# Reshaping a minibinder against a bacterial enoyl-CoA hydratase/isomerase

We began with an acidic, 75-residue minibinder whose three helices lay against a bacterial protein of the enoyl-CoA hydratase/isomerase family. All structures and binding effects here were computed, so experiments might tell a different story.

Target sequence: MTSMINSERHGRVARITLDEPARGNSLSRAGVADLRRALAGLGKDVELIVLRGAGGRAFCGGVNSPEMVALPPEGRRESLTAFSEACLEIWDHPALSVAVLDGYAIGGGAHLAMSCDMRTMASDAFLQFPSSGYGLNITTVWITLAAGPATAAWLMGSARRVPALEAVRLGLAQVIAPGDGALAALGLEGRTGFLELKAAIREAIPRHVGAALREEAARARELVGLDRFVNALGQERSAKSGRK

Starting binder: DDDDDDDERFQARSVEAFDILQKEYYAEIADVDEDDEDEFLNDLIDEVVEETRDDGTDDEDDEELRELLRLPPAL

In silico complex, binder last:
Amino acid sequence: MTSMINSERHGRVARITLDEPARGNSLSRAGVADLRRALAGLGKDVELIVLRGAGGRAFCGGVNSPEMVALPPEGRRESLTAFSEACLEIWDHPALSVAVLDGYAIGGGAHLAMSCDMRTMASDAFLQFPSSGYGLNITTVWITLAAGPATAAWLMGSARRVPALEAVRLGLAQVIAPGDGALAALGLEGRTGFLELKAAIREAIPRHVGAALREEAARARELVGLDRFVNALGQERSAKSGRK
Amino acid sequence: DDDDDDDERFQARSVEAFDILQKEYYAEIADVDEDDEDEFLNDLIDEVVEETRDDGTDDEDDEELRELLRLPPAL
């Protein structure tokens, strides 16, 4: 049996791999649950989390759209809430985190990448944030912190691709490197003290920023725009106003 | 009754259609020029609607599926 999420340990480094390359490493409900279990199961001596997609073409393409179509509206909201909580658990995790983008990160996948502390990007990787057009604003605080409110509005509002070089210029990623060389390119190999570093960084961020992140995640349950698209006539039988 | 059966058939078709669309989208999107993304997606939607048709489908079913498939494959 092949797990959708693989976790490996090397010293104080945990490597978590999203392993659904045929689907762009998109995350099902089960995949999100596996990711959350992997994060929760890390030992207290883990100082660095490396999050990466398998297959060399994608980090993560988002949430699994076929699964979302099959769920009733409450189930969709619960699934997106669970995804938002996984992102918060990465953000809040004591270990420093790096998203290693061998390829694209789109939608929920881009938001997942932004919830890590740092990002590396292969030269042909890109970030893309199309979901704001549907009222899904799960990670605006992280993008705003990384790039400022004007750039965040531009990238999320336009849904344009952000190629690796531009992502580094904008502060969304730190280095351009092949995924196998990501930690070396960041200068992190052999370094320690990451738990204390992350704690210090989190203390420097105003407490209302943490509240904003949690408020965004809570609002995922109220996705009117997404419900319009997914609840199209065949799924729920359109109706209360059209029934006669 | 017949309405419940039609809804179940549409749901099954839509799950199949999204599965095909998502796989094709993720296989190719990195190679598609940004300026061509909308055309690529619309062409792919048209292909998937045709591929999932059967004898019981009609033009209204096709149009409902097209609208549903405009949900971005990359949520």

Helix 1 ran past the target's Val69, Pro66, Arg23 and Tyr104. Helix 2 offered glutamates to target Arg161, while helix 3 and the tail reached target Tyr134 and Val63. Each variant was built on the best design so far, which we called the parent.

## p.Tyr25Asn

Binder Tyr25, in helix 1, only grazed target Ile106. With asparagine there, predicted binding fell sharply. The variant could not be placed reliably on the target. So light a contact hardly explained this, though the ring may have supported the binder's own fold.

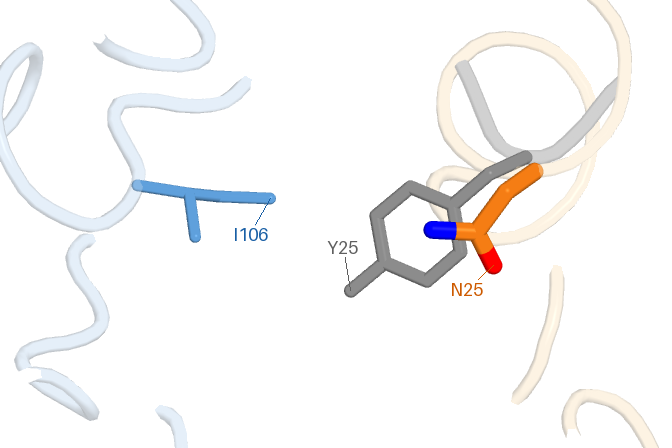
The p.Tyr25Asn variant laid onto the parent's pose, with the old side chain gray, the new one orange and target Ile106 blue. Only one of the repeated predictions is pictured each time, with dashes for its possible hydrogen bonds; the description keeps to bonds found in a majority of the models.

## p.Leu68Met

In helix 3, binder Leu68 brushed target Val69, Phe229, Val230 and Ala232. If it became methionine, the binder was expected to bind about equally well. Methionine settled against target Leu233, perhaps an even trade of hydrophobic contacts, and we kept leucine.

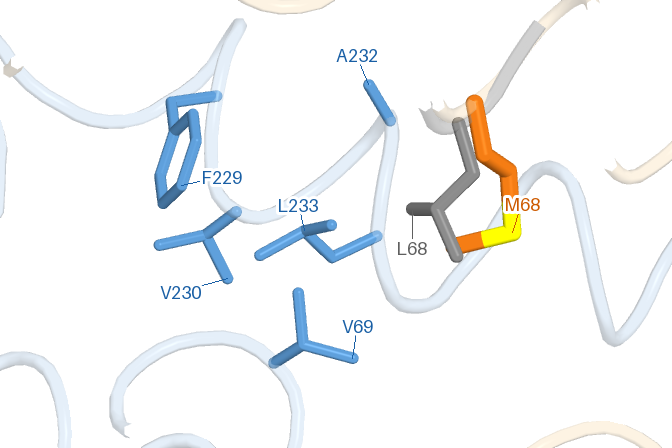
p.Leu68Met among target Val69, Phe229, Val230, Ala232 and Leu233.

## p.Phe18Ala

Binder Phe18, in helix 1, rested on target Ser65, Pro66 and Val69. According to the prediction, the alanine variant bound better than the parent, and it took over.

Alanine still met Pro66 and Val69, while binder Gln22 gained hydrogen bonds to target Ser26 and the Val63 backbone. Binder Asp7 also bonded to target Ser241, although binder Pro73 and Ala74 lost their respective contacts with target Ser65 and Ile106. Removing the bulky ring probably let the helix seat more snugly.

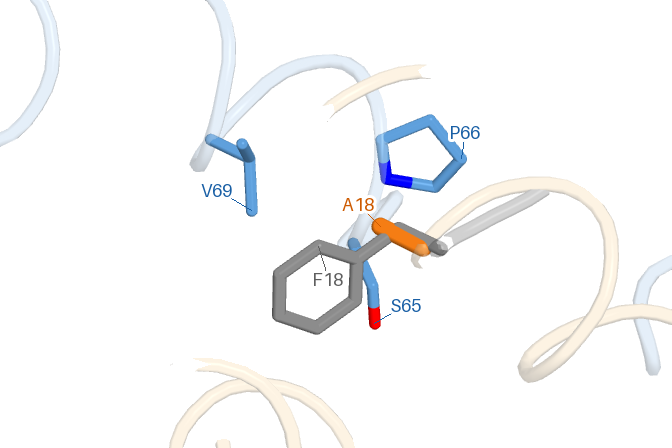
p.Phe18Ala beside target Ser65, Pro66 and Val69.

## p.Asp61Tyr

Binder Asp61, in helix 3, formed a salt bridge with target Arg237. Predicted affinity for the tyrosine variant stayed about the same, so aspartate remained. The ring lay against Arg237, possibly making up for the lost charge pair, while several contacts shifted elsewhere.

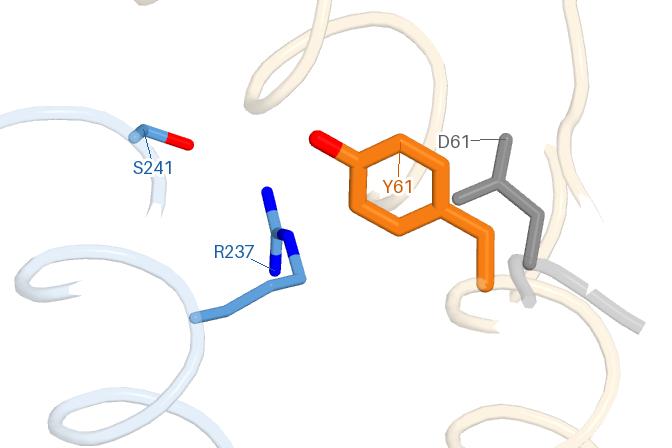
p.Asp61Tyr with target Arg237 and Ser241.

## p.Ala27Leu

Binder Ala27, in helix 1, hydrogen-bonded through its backbone to target Arg57. The leucine variant was modelled to bind about as tightly as the parent and was set aside. Leucine merely skimmed Arg57, so its extra bulk apparently found little to cover.

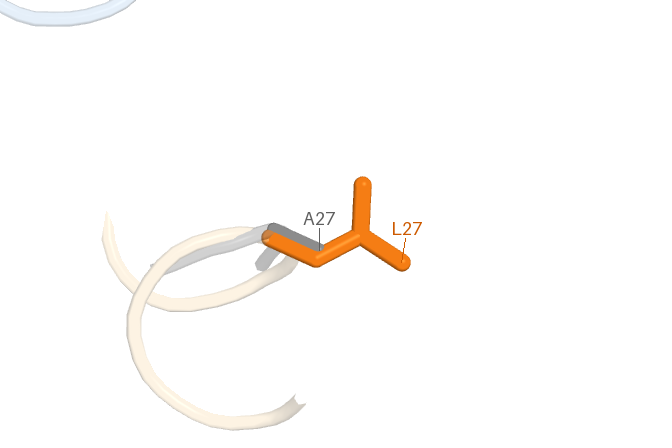
p.Ala27Leu, with no target residue near enough to be drawn.

## p.Glu60Tyr

Binder Glu60, in helix 3, paired its charge with target Lys240. With tyrosine there, predicted binding stayed put, and we kept glutamate. The ring leaned on Lys240, suggesting that contact along a long basic side chain could stand in for a salt bridge.

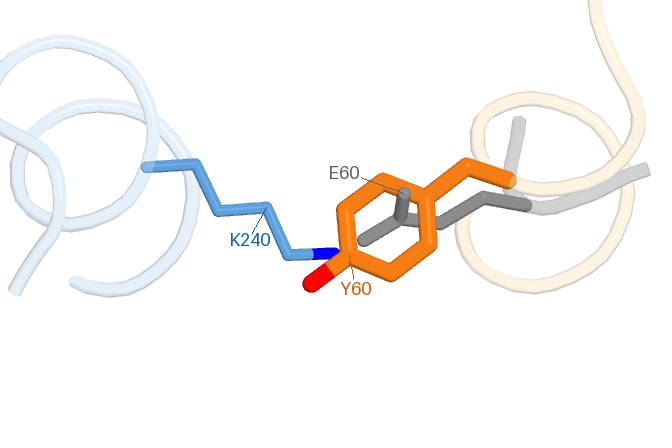
p.Glu60Tyr beside target Lys240.

## p.Leu71Met

Binder Leu71, in helix 3, nestled against target Tyr134, Phe229 and Leu233. If methionine replaced it, the binder was predicted to do about equally well. Methionine held those contacts and added target Ala232, but leucine seemingly covered this hydrophobic patch well enough, and it stayed.

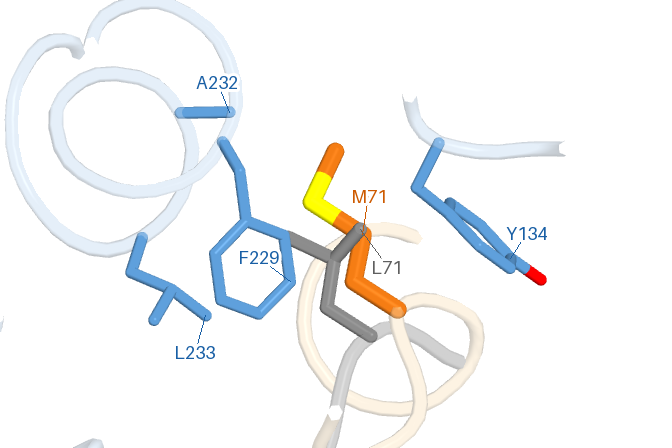
p.Leu71Met among target Tyr134, Phe229, Ala232 and Leu233.

## p.Tyr26His + p.Arg70Pro

Here two substitutions came together. Binder Tyr26, in helix 1, touched target Arg23, Gly24, Gly61 and Tyr104, hydrogen-bonding to the Gly61 backbone and, through its own backbone, to Tyr104. In helix 3, binder Arg70 made a backbone hydrogen bond to target Tyr134. According to the prediction, the histidine and proline variant bound better, and it became the parent.

Histidine gave up Gly61, kept the other partners and added a hydrogen bond to Tyr104. Proline rested against Tyr134, and binder Gln22 shifted its contacts from target Pro66 toward Asn64 and Ser65. A smaller polar ring may have fitted better, or proline may have steadied the chain's end, but we could not separate their effects.

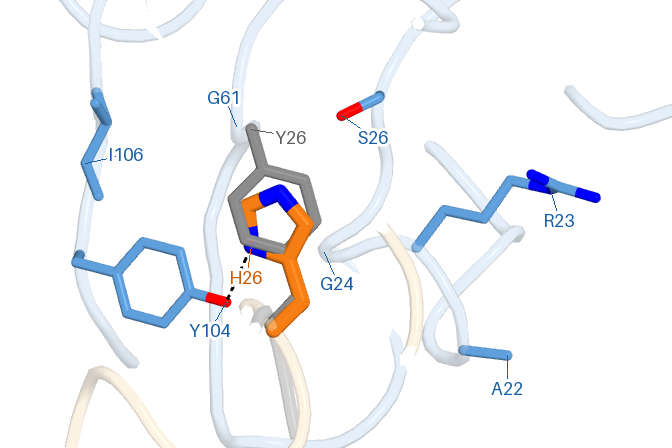
p.Tyr26His with target residues including Arg23, Gly24, Gly61 and Tyr104.

## p.Pro72Leu

Binder Pro72, late in helix 3, sat against target Ser65. Predicted affinity for the leucine variant went up, and we carried it forward.

Leucine kept Ser65 and reached target Val69. Backbone hydrogen bonds also formed from binder Pro70 to target Tyr134 and from binder Leu75 to target Val63, though some polar contacts elsewhere lapsed. Leucine plausibly buried more hydrophobic surface while freeing the backbone from proline's constraint.

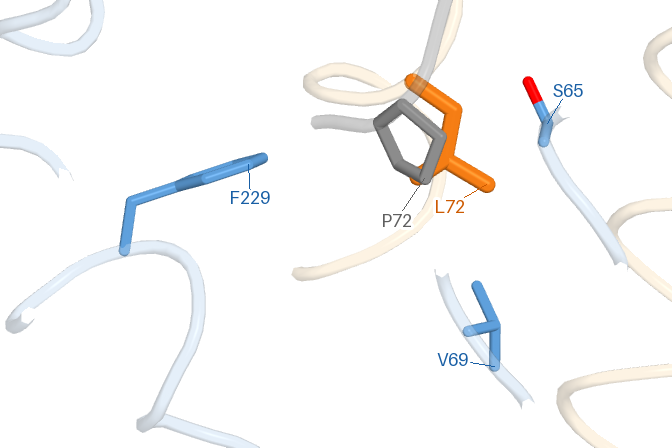
p.Pro72Leu with target Ser65, Val69 and Phe229.

## p.Glu64Gln

Binder Glu64, in helix 3, made salt bridges with target Arg237 and Lys240. The glutamine variant was computed to bind about as tightly as the parent, which we retained. The neutral amide instead touched target Glu236, where reduced repulsion may have offset the lost bridges.

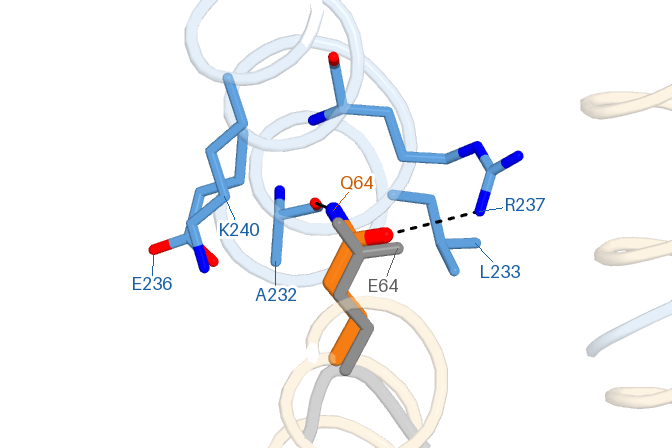
p.Glu64Gln with target residues including Glu236, Arg237 and Lys240.

## p.Ala27Pro + p.Ala74Met

Binder Ala27 still bonded through its backbone to target Arg57. Binder Ala74, ending helix 3, lay against target Pro130 and Tyr134, with a backbone hydrogen bond to Ser131. With proline and methionine in their places, predicted binding dropped steeply, and neither was kept.

No dependable arrangement of the complex emerged. Proline might have distorted helix 1, or methionine might have overfilled a tight space, and either could have been responsible.

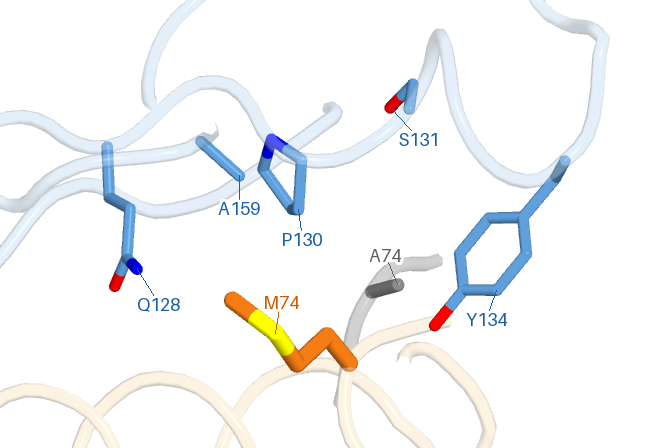
p.Ala74Met with target residues including Pro130, Ser131 and Tyr134.

## p.Phe10Leu + p.Gln22Gly

Both positions lay in helix 1. Binder Phe10 leaned on target Arg237, while binder Gln22 hydrogen-bonded to target Arg23, Ser26, Ser65 and the Val63 backbone. If they became leucine and glycine, the binder was expected to bind worse, so the parent stood.

Leucine scarcely reached Arg237, and glycine made no lasting target contact. Losing the glutamine's network was a plausible cause, as was glycine's poor support for helices, but the lost aromatic ring could also have contributed.

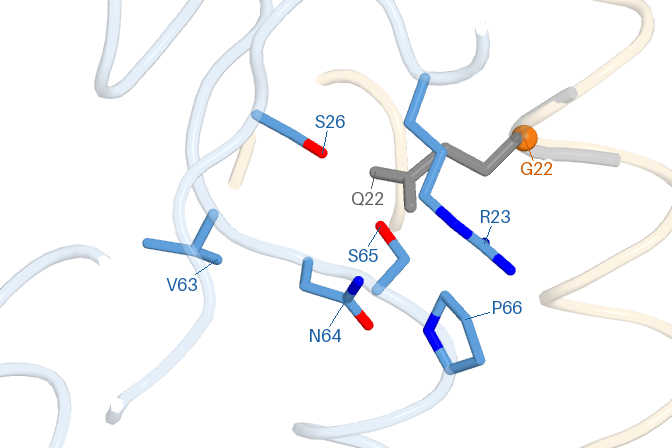
p.Gln22Gly among target Arg23, Ser26, Val63, Asn64, Ser65 and Pro66.

## p.Asp1Gly + p.Leu71Val

Binder Asp1, at the chain's tip, had no regular target partner, while binder Leu71 touched target Tyr134 and Phe229. According to the prediction, the glycine and valine variant bound much like the parent, and it was not adopted. Glycine stayed clear of the target and valine met both rings, which probably explained the tie.

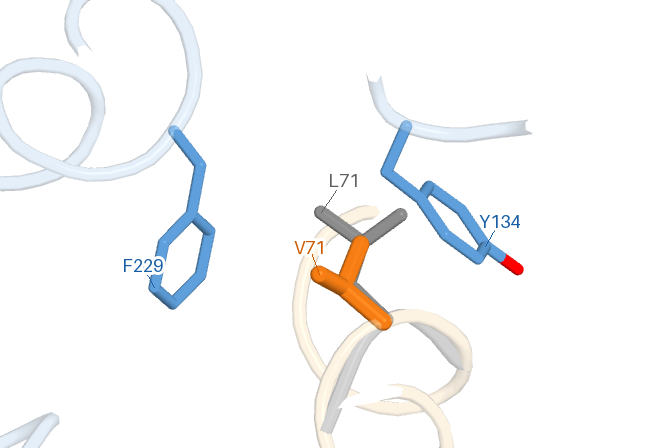
p.Leu71Val from the paired substitution, with target Tyr134 and Phe229.

## p.Asp7Glu

Binder Asp7, early in helix 1, formed a salt bridge with target Arg237. Predicted affinity for the glutamate variant held level, so aspartate stayed. The longer side chain only brushed Arg237, but binder Asp58 and Asp61 gained bridges to target Lys240, perhaps in compensation.

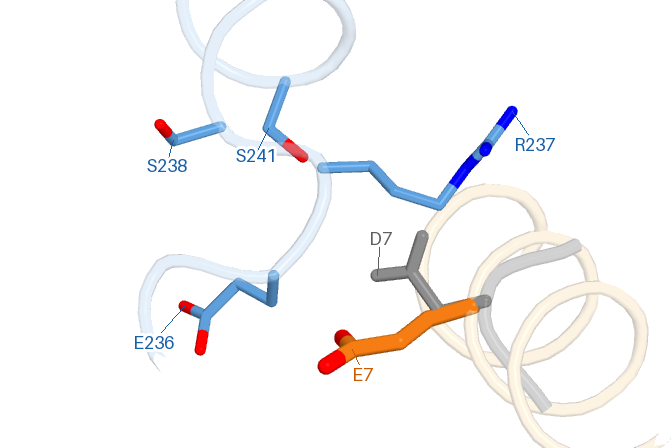
p.Asp7Glu near target Glu236, Arg237, Ser238 and Ser241.

## p.Glu34Asp

Binder Glu34, in helix 2, lay along target Arg161 and hydrogen-bonded to its backbone. The aspartate variant was modelled to bind about as tightly as the parent and was left behind. The shorter acid still touched Arg161 without that bond, suggesting the bond contributed little.

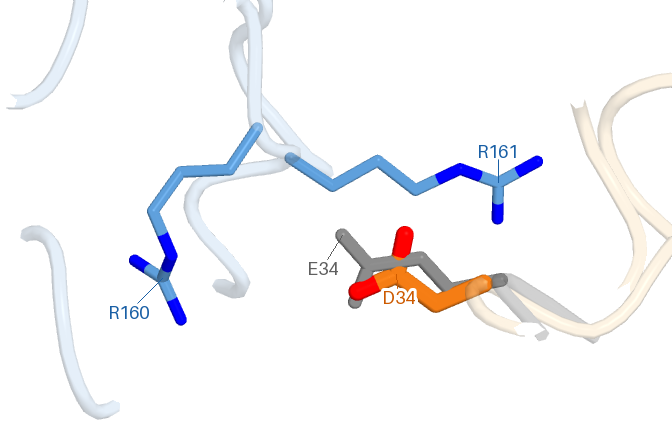
p.Glu34Asp beside target Arg160 and Arg161.

## p.Leu71Val

Binder Leu71, against target Tyr134 and Phe229, was now changed to valine on its own. Predicted binding stayed essentially put, and leucine remained. Valine reached both rings, so a smaller hydrophobic side chain apparently sufficed.

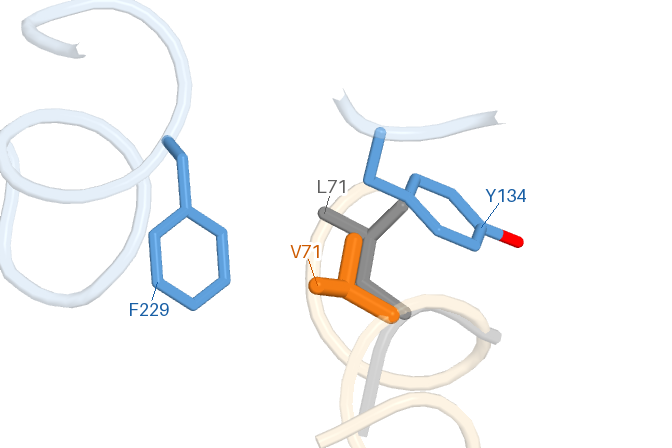
p.Leu71Val alone, with target Tyr134 and Phe229.

## p.Phe18Ala + p.Tyr26His + p.Arg70Pro + p.Pro72Leu

The best design overall carried these four substitutions. It was predicted to bind far better than the start, with a confidently modelled interface.

Final binder: DDDDDDDERFQARSVEAADILQKEYHAEIADVDEDDEDEFLNDLIDEVVEETRDDGTDDEDDEELRELLPLLPAL

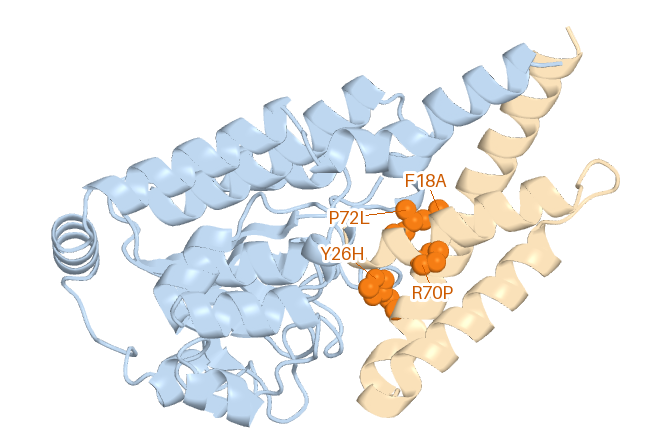
The final complex, with the target pale blue, the binder pale orange and the side chains changed from the start as orange spheres.

So what did this target want? Along binder helix 1, the predictions favored a small residue at 18 against target Pro66 and Val69, and a hydrogen-bonding glutamine at 22, though its removal was tested only in a pair. They favored histidine at 26 by target Tyr104 together with proline at 70 by target Tyr134, and a hydrophobic leucine at 72 reaching target Val69.

Binder acids faced target Arg161, Arg237 and Lys240, yet the single substitutions among them made little predicted difference. Binder positions 68 and 71 accepted each hydrophobic side chain tried. The predictions argued against asparagine at 25, proline at 27 combined with methionine at 74, and leucine at 10 combined with glycine at 22.